Engineer: The target is an NAD(P)-binding domain-containing protein from bacteria, and its site poses a mixed chemical problem. Greasy and aromatic side chains lie beside arginines and lysines, and one strand has backbone groups free to pair. A binder has to bury oil, answer charge and line up a strand all at once. Here are the two chains.
Target: MVVWGDGRAIRDFAYSRDVAEGVILALHYGTGGGFVNLGSGKGYSVRELVETLRSFIDFNYEFDTTKPSGFPRRVMDISLARKLIHYDPTTSLRDGLKETWDWYINHQDEYLKKVNYFKE
Starting binder, 63 residues: QNYFPFIFESVSIKTYEKNGKKVVKVKAADDDDDDDSVEIETDDEEEILKKLNKKFFFFFFFQ

Computed backbone of the complex, before any changes:
């Protein structure tokens, strides 16, 4: 697997079940107005993401520093969602990645071959 | 087999009414464009997860 950039970029990775809880809260408490963010509110490097995946998936990777990696840091401010709809995401990066991976593996036959996830 | 470093980010949501019923619009948090949004009218968690996972699948591997 080739990862673009040097893996130092910081991103906010949200677990889908926490986000689903946020949507339910918005259906109950939402009053209109502008957008609120449903992120984790935590920043992780791309390197942290990839190494967390390697803790339960056996694969090799390398960085391609000739390719762009985007903004150096993008972490969502979730304070408005916490205040207005009581959003409280609790899932760790590892648990969220593990659940997402397990879901993908169980649905891979629907998307087999053309979604070259980890090759083969 | 290109891995593209995609920002697989959190989402932004807003609540509004459509035909007297609450609706939640979900889009990627850094996207000003609404064409990649999904609308959710149900509080059934499994249906919500199905829509979110289909639209905002966590992995960024598109090769």
């Amino acid at each position: 697997m080739v990862v673009w950039g040097d893996g130092r970029a910081i991103r906010d990775f949200a677990y889908s079940r926490d986000v689903a809880e946020g949507v339910i809260l918005a259906l109950h408490y939402g009053t209109g107005g502008g957008f609120v963010n449903l992120g984790s509110g935590k920043g992780y490097s791309v390197r942290e993401l990839v190494e967390t995946l390697r803790s339960f998936i056996d694969f090799n990777y390398e960085f391609d520093t000739t390719k762009p990696s985007g903004f150096p840091r993008r972490v969502m401010d979730i304070s408005l969602a916490r205040k207005l709809i009581h959003y409280d995401p609790t899932t760790s990066l590892r648990d969220g990645l593990k659940e997402t991976w397990d879901w993908y593996i169980n649905h891979q036959d629907e998307y087999l071959k053309k979604v070259n996830y980890f090759k083969e | 087999q290109n891995y593209f470093p995609f920002i697989f980010e959190s989402v932004s949501i807003k609540t509004y009414e459509k035909n007297g019923k609450k609706v939640v619009k979900v889009k990627a948090a850094d996207d000003d464009d609404d064409d990649d949004s999904v609308e959710i009218e149900t509080d059934d968690e499994e249906e919500i997860l199905k829509k979110l996972n289909k639209k905002f699948f966590f992995f960024f591997f598109f090769q």

Analyst: No experiment stands behind any of this: the structures and the effects on binding are all computed. In the starting model, binder strand residues V11 and I13 pair backbone to backbone with the target's L38 and V36. Binder helix residues I48, L49 and L52 cover the target's A20 and its neighbours, while E45 forms a salt bridge, an attraction between opposite charges, with the target's R17. The binder's tail is a run of phenylalanines.

Engineer: Start with I7V, in the binder's first strand. Is it likely to hurt the interaction with the target?

Analyst: No, the predicted interaction stays about the same, so the working design keeps I7. I7 has no lasting target contact in the starting model, whereas V7 rests against the target's F13. The whole pose also shifts, which blurs the comparison. Both side chains are greasy and similar in size, which may be why little changes.

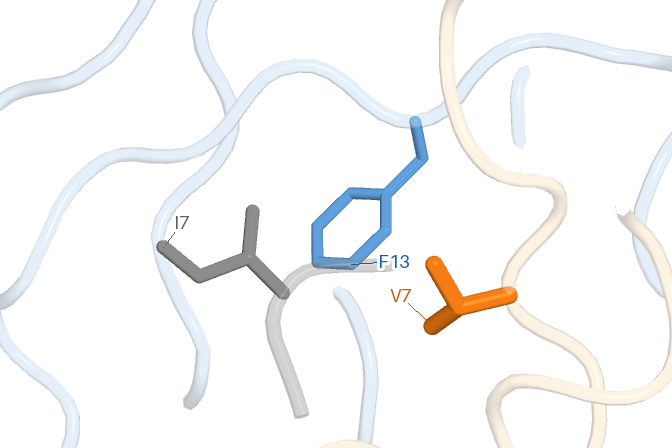
I7V in close-up beside the target's F13, with the old side chain in gray, the new one in orange and the target residue in blue. In every panel, a dashed line is a polar contact in that particular model; the text counts only contacts that most of the models share.

Engineer: Next is F4P/F8M/D30G: two mutations near the N-terminus and one in a loop. How does this mutant alter the way the binder recognises the target?

Analyst: Recognition is predicted to improve, and all three mutations carry forward into the working design. F4 touches nothing steadily, while P4 sits against the target's W103. F8 only grazes D12 and F13; M8 pairs its backbone with the target's A14 and its side chain reaches S16 and V19. D30 gives up a salt bridge with the target's R74, leaving G30 a faint contact with M76. Nearby, the backbone of Y3 now hydrogen-bonds to R17. The new N-terminal contacts may outweigh the lost salt bridge, but the three mutations come together and can't be ranked.

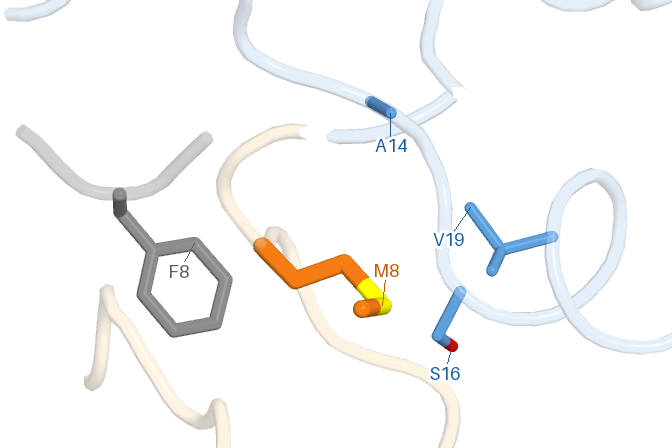
F8M in close-up, with the target's A14, S16 and V19.

Engineer: Now V11Y/K14L/V23I, all in the binder's strands. With respect to the target, does this mutant bind more tightly than the working design?

Analyst: No; predicted binding is far weaker, and the mutant is dropped. The contacts don't account for a fall that large. Y11 keeps the backbone pairing with the target's L38, and L14 still lies against F35, as K14 does. I23 loses only V23's slight contact with L27. Further off, helix residue L52 lets go of the target's A20, while F58 gains L49. With three mutations at once, the blame can't be assigned.

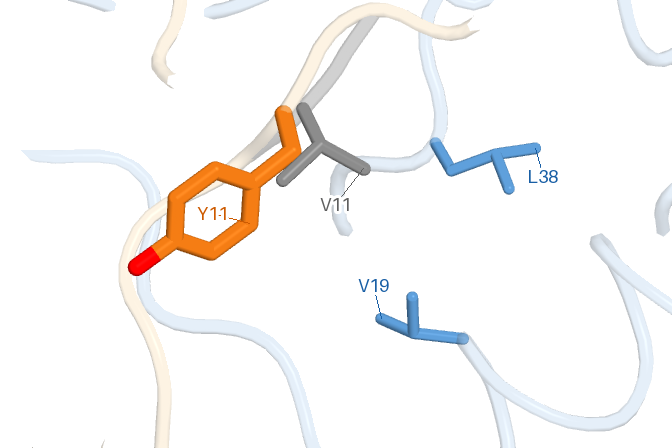
V11Y in close-up, with the target's V19 and L38.

Engineer: Then K14P/F61W/F62Y, one strand mutation and two in the tail. How does predicted binding shift, if at all?

Analyst: It shifts sharply downward in the model, so the working design stands. F61 nestles among the target's L53, T100 and W101; W61 leaves them for Y117 and F118. Y62 loses a slight contact with Y104. P14 still meets F35, but proline generally fits poorly inside a strand, so it is one suspect. The lost F61 contacts are another, and this mutant can't separate them.

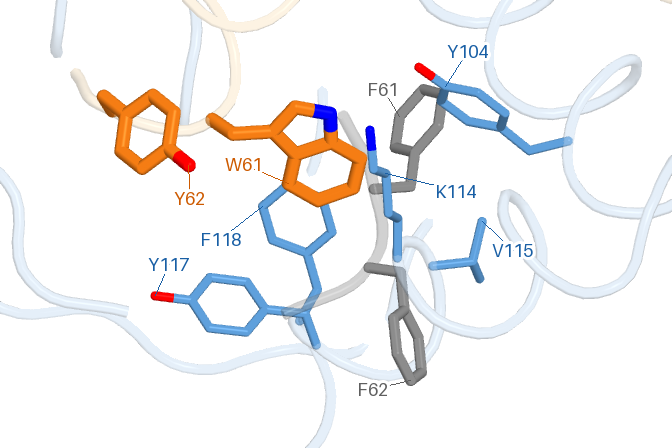
F61W and F62Y in close-up, with the target's Y104, K114, V115, Y117 and F118.

Engineer: What about F58L, alone in the tail? Is it likely to hurt the interaction?

Analyst: No, the interaction is expected to stay about the same, and F58 remains in the working design. Both F58 and L58 sit against the target's F13. Leucine is smaller and not aromatic, but still greasy, which is probably enough here.

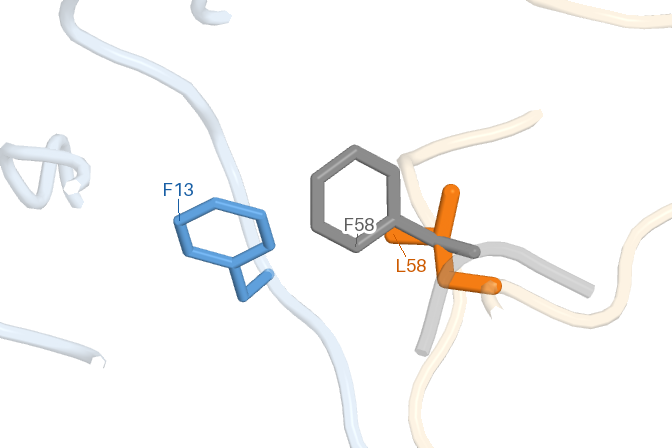
F58L in close-up, with the target's F13.

Engineer: I7V returns, now as I7V/F61W/Q63F. How does this mutant alter recognition of the target?

Analyst: Recognition is predicted to be essentially unchanged, and none of the three is adopted. In the working design I7 touches the target's F13, Y15, G96 and L97; V7 keeps all but Y15. W61 again leaves the F61 site, this time ending up near M1 with little contact. F63, however, reaches L53, I57 and W101, where Q63 only brushes M1 and V2. One aromatic ring may be standing in for another, which would soften the loss at position 61. The Y3 backbone hydrogen bond to R17 also disappears.

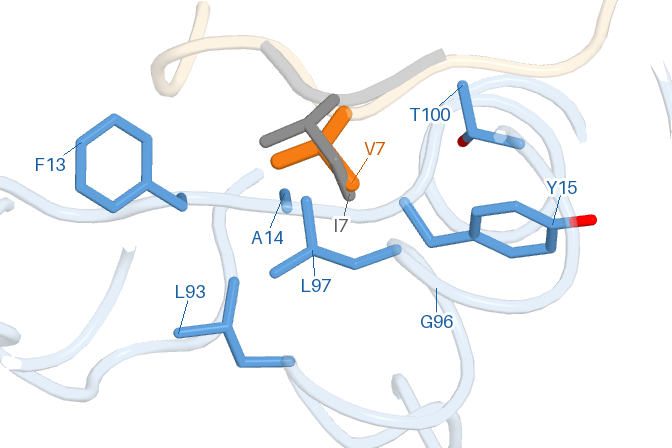
I7V in close-up, with the target's F13, A14, Y15, L93, G96, L97 and T100.

Engineer: Next, D43V/E45K/F60P, which touches a loop, the helix and the tail. Does it bind more tightly than the working design?

Analyst: No, predicted binding is about level, so the working design is kept. V43 contacts the target's L27 where D43 contacts I24. E45 bridges to R17 but sits near the like-charged E21; K45 reverses the charge and bridges to E21 instead. P60 touches M1, L49 and L53, where F60 has no steady partner. Trading one salt bridge for another may help keep the balance, though the other two mutations could also contribute.

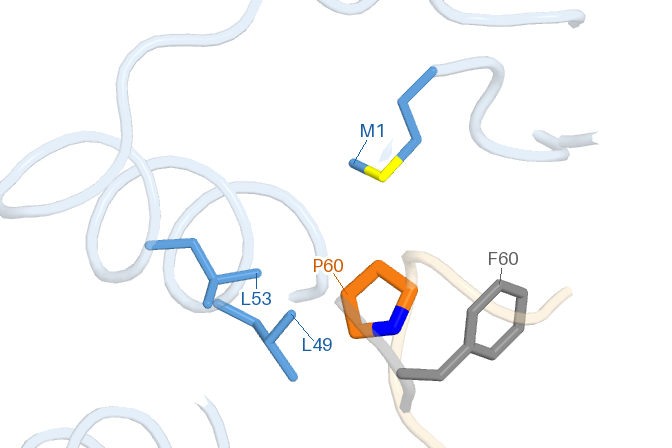
F60P in close-up, with the target's M1, L49 and L53.

Engineer: E45S isolates the helix position. How does predicted binding shift, if at all?

Analyst: It hardly shifts in the model, and E45 stays. S45 gives up the salt bridge with the target's R17 and keeps only a slight contact with I24. It also removes the negative charge that sat near E21. Losing an attraction and a repulsion together may roughly cancel.

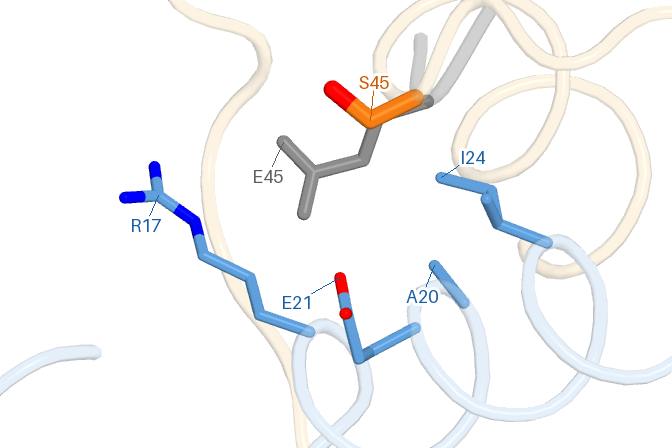
E45S in close-up, with the target's R17, A20, E21 and I24.

Engineer: Now P4I/L52K/F61I, spread over the N-terminus, the helix and the tail. Is it likely to hurt the interaction?

Analyst: Yes, the model expects it to hurt badly, and the working design is unchanged. I4 loses P4's contact with the target's W103. K52 loses L52's contacts with V19 and A20. I61 trades L53, T100 and W101 for a trace of contact with M1. Y3 also loses its backbone hydrogen bond to R17. A charged lysine is a poor match for the greasy surface L52 covers, but the share owed to each mutation is unknown.

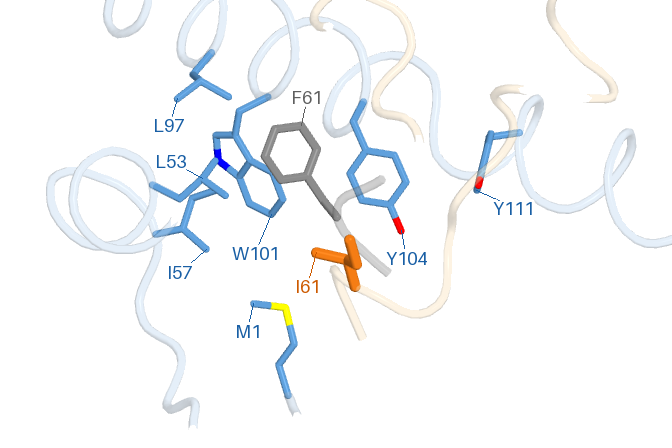
F61I in close-up, with the target's M1, L53, I57, L97, W101, Y104 and Y111.

Engineer: S12A is a single mutation in the central strand. How does it alter recognition?

Analyst: Recognition is predicted to be about the same, and S12 is retained. A12 still rests against the target's F35 but loses the hydrogen bond S12 makes to N37. S10 also swaps its backbone pairing with D12 for contact with M76. The hydrogen bond to N37 seems to add little, perhaps because the F35 contact survives.

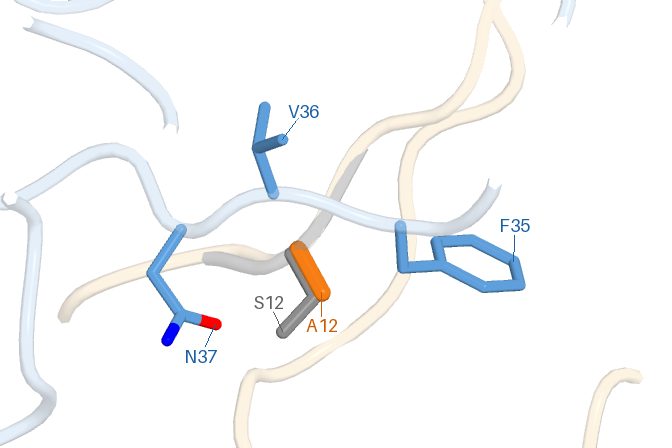
S12A in close-up, with the target's F35, V36 and N37.

Engineer: Then E45M/I48Y/Q63A, two mutations in the helix and one at the end of the tail. Does it bind more tightly?

Analyst: No; predicted binding is far weaker, and the mutant is set aside. M45 drops the salt bridge with the target's R17 and contacts I24. Y48 keeps A20 and V23 but loses I24, and A63 loses a faint contact with M1 and V2. Elsewhere, T15 lets go of G30, V24 of A26 and I40 of V23. E45S also drops the salt bridge and holds level, so the larger tyrosine disturbing the packing is a plausible cause, though not an isolated one.

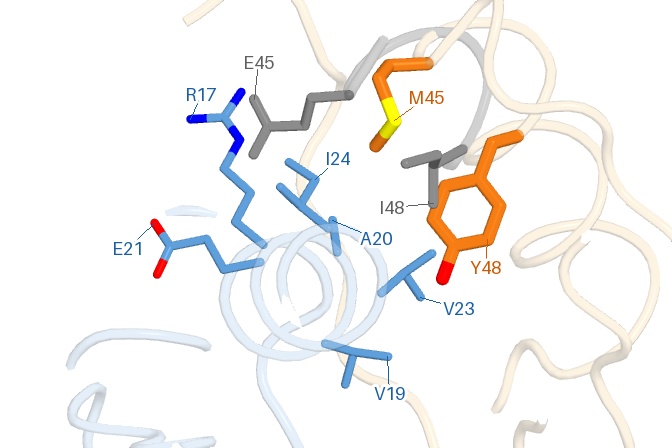
I48Y and E45M in close-up, with the target's R17, V19, A20, E21, V23 and I24.

Engineer: F60Q changes one tail phenylalanine to a polar residue. How does predicted binding shift?

Analyst: It shifts upward in the model, and F60Q joins the working design. F60 has no steady contact, whereas Q60 pairs its backbone with that of the target's N116 and also touches that residue. F57 now reaches N116 too, M8 contacts A14, and I7 adds L93. E9 loses its links to R11 and R74, so the gain has a price. Since this is a single mutation, the predicted benefit belongs to it, perhaps because polar glutamine suits polar N116 better than phenylalanine does.

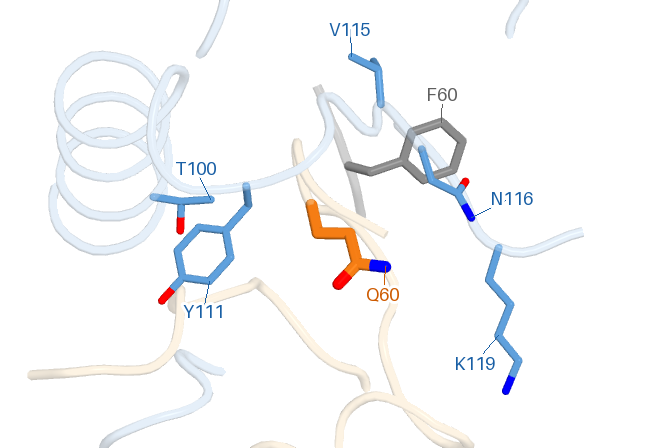
F60Q in close-up, with the target's T100, Y111, V115, N116 and K119.

Engineer: From there, F6H/K25W/F59D. Is it likely to hurt the interaction?

Analyst: Yes, it is predicted to hurt, and the working design keeps all three original residues. H6 preserves F6's contacts with the target's S16, and W25 meets F35 more firmly than K25 does. D59, however, loses everything F59 touches: L53, L97, Y117 and F118. The Y3 backbone bond to R17 goes as well, along with the K22 side chain's bond to the backbone of H28. A charged aspartate is a poor replacement in such greasy company, so F59D is the likeliest culprit, though it isn't tested alone.

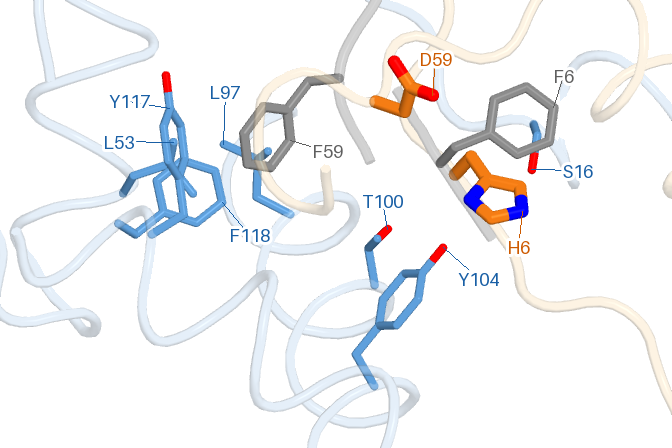
F6H and F59D in close-up, with the target's S16, L53, L97, T100, Y104, Y117 and F118.

Engineer: K25Q/I48T/F61Y covers a strand, the helix and the tail. How does it alter recognition?

Analyst: Recognition is predicted to worsen greatly, so nothing carries forward. Q25 keeps K25's slight contact with the target's F35. T48 holds A20 and V23 but loses I24. Y61 abandons I57, T100, W101 and Y104 to hydrogen-bond with R11 and touch F13 and V46. E9 gains salt bridges with R11 and R74, yet they don't rescue the prediction. Lost greasy contact at 48 and 61 may explain the fall, in proportions this mutant can't reveal.

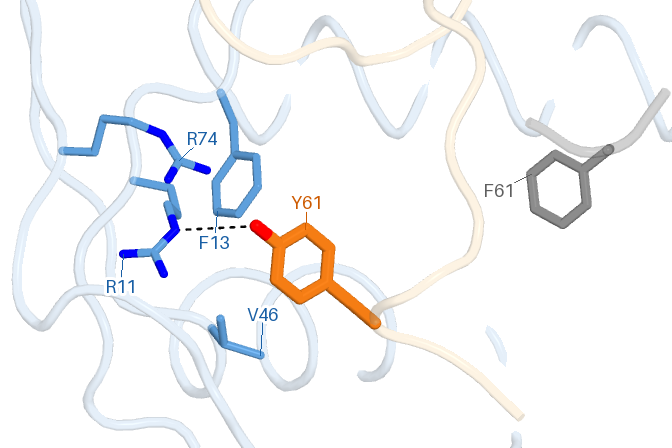
F61Y in close-up, with the target's R11, F13, V46 and R74.

Engineer: E41N removes a charge from a loop. Does it bind more tightly than the working design?

Analyst: No, predicted binding is essentially unchanged, and E41 stays. Both E41 and N41 make only slight contact with the target's L27. A residue this marginal probably has little influence either way.

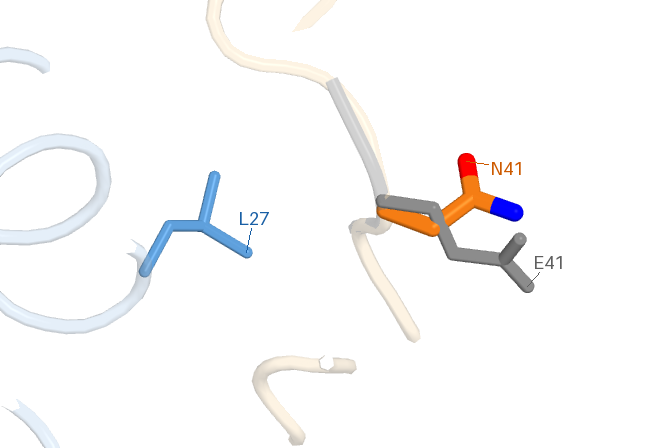
E41N in close-up, with the target's L27.

Engineer: G30W puts a large ring where the working design has no side chain. How does predicted binding shift?

Analyst: It stays about where it was in the model, and G30 is kept. G30 barely reaches the target's M76, while W30 lies against R74. The added contact brings no predicted gain, and the contacts don't show why.

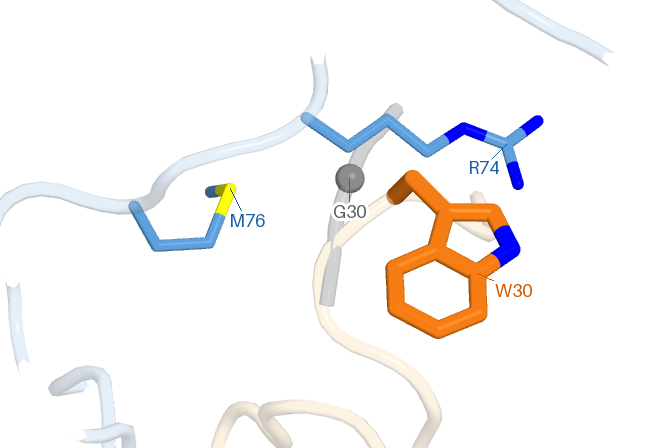
G30W in close-up, with the target's R74 and M76.

Engineer: T42V/I48T/L49V reworks the helix and the loop before it. Is it likely to hurt the interaction?

Analyst: Yes, it is predicted to hurt severely, and the working design holds. V42 does gain contact with the target's L27. But T48 keeps only a slight touch on L27, losing A20, V23 and I24, and V49 moves from S16, R17 and A20 to V23 and I24. The pose shifts too, with M8 leaving A14 and T15 leaving G30. Smaller side chains at 48 and 49 probably fill the helix face less well, but the two aren't separated.

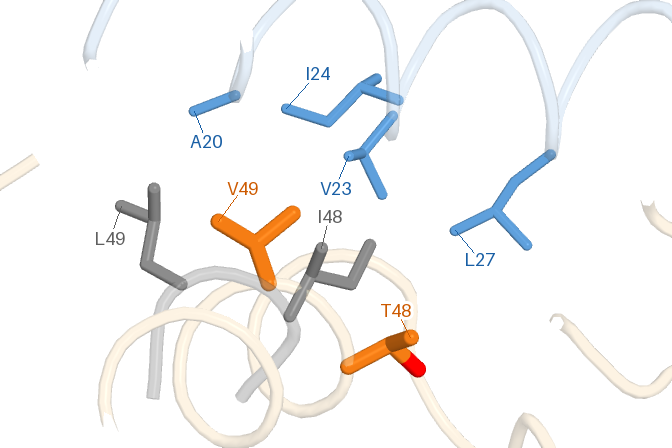
L49V and I48T in close-up, with the target's A20, V23, I24 and L27.

Engineer: Y3W/I13L/F57Y pairs an N-terminal mutation with one in a strand and one in the tail. How does it alter recognition?

Analyst: Recognition is predicted to worsen, and the mutant is dropped. W3 keeps the backbone hydrogen bond to the target's R17. L13 keeps the pairing with V36 and adds contact with V23 and A26. Y57, though, loses N116 and K119, and the K22 side chain loses its hydrogen bonds to the backbones of H28 and G30. Those losses are the more likely source of the decline, but the mutations aren't separated.

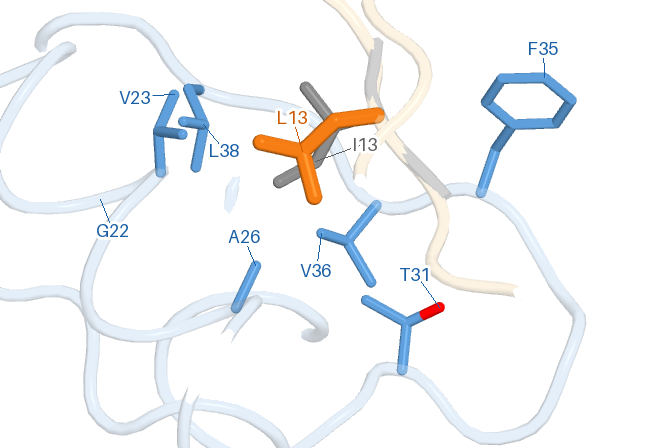
I13L in close-up, with the target's G22, V23, A26, T31, F35, V36 and L38.

Engineer: F61Y now comes by itself. Does it bind more tightly than the working design?

Analyst: No; binding is predicted to be weaker, and F61 remains. F61 sits among the target's I57, T100, W101 and Y104; Y61 leaves them all and barely meets V2. F59 also loses L53, F57 loses N116 and M8 loses A14, while E9 gains a salt bridge with R11. Tyrosine's polar hydroxyl may be less at home in this largely greasy pocket. Here the predicted loss does belong to the one mutation.

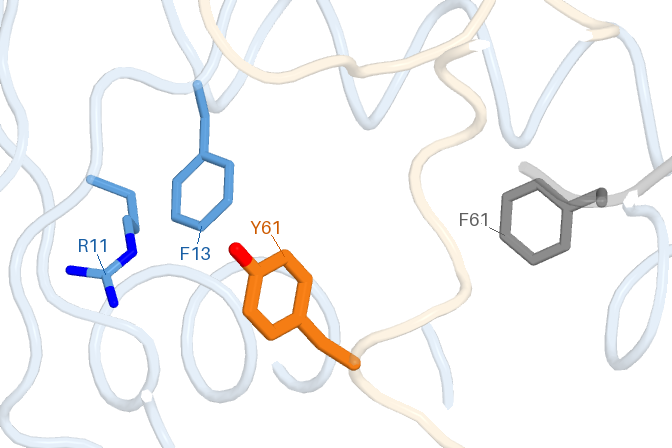
F61Y in close-up, with the target's R11 and F13.

Engineer: Which design comes out on top, and what does this target want from a binder?

Analyst: The best prediction belongs to the F60Q mutant, which also carries F4P, F8M and D30G. It is predicted to bind better than the starting design.
Final binder: QNYPPFIMESVSIKTYEKNGKKVVKVKAAGDDDDDDSVEIETDDEEEILKKLNKKFFFFQFFQ

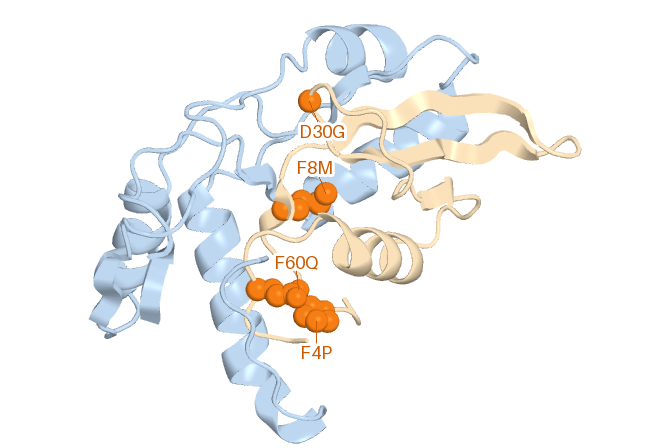
The whole final complex, with the target in pale blue, the binder in pale orange and the side chains that differ from the start as orange spheres.

Analyst: As for what the target wants, the predictions favor a greasy, aromatic tail with one polar break. Position 61 should stay phenylalanine, to fill the pocket around the target's I57, T100, W101 and Y104. Tyrosine alone weakens the prediction, and tryptophan holds level only alongside Q63F. Position 59 also seems to want an aromatic ring, with aspartate best avoided, though that rests on a combined mutant. Position 60 favors glutamine, beside N116, over phenylalanine.

On the helix, 48, 49 and 52 appear to need greasy side chains that fill the surface around A20, V23 and I24. Every mutant that alters them falls far, but always with other mutations present. Position 45 is more forgiving: losing its salt bridge to R17 costs little in the serine mutant.

In the strands, keep the backbone pairing of 11 and 13 with L38 and V36, and be wary of proline at 14; none of these positions is tested alone. At the N-terminus, proline at 4 against W103 and methionine at 8 near A14, S16 and V19 belong to a favorable set, with their separate shares unknown. Valine at 7, leucine at 58, alanine at 12, asparagine at 41 and tryptophan at 30 change little, so those positions offer freedom rather than gains. Above all, avoid placing charge or extra polarity where the binder must cover the target's greasy surface.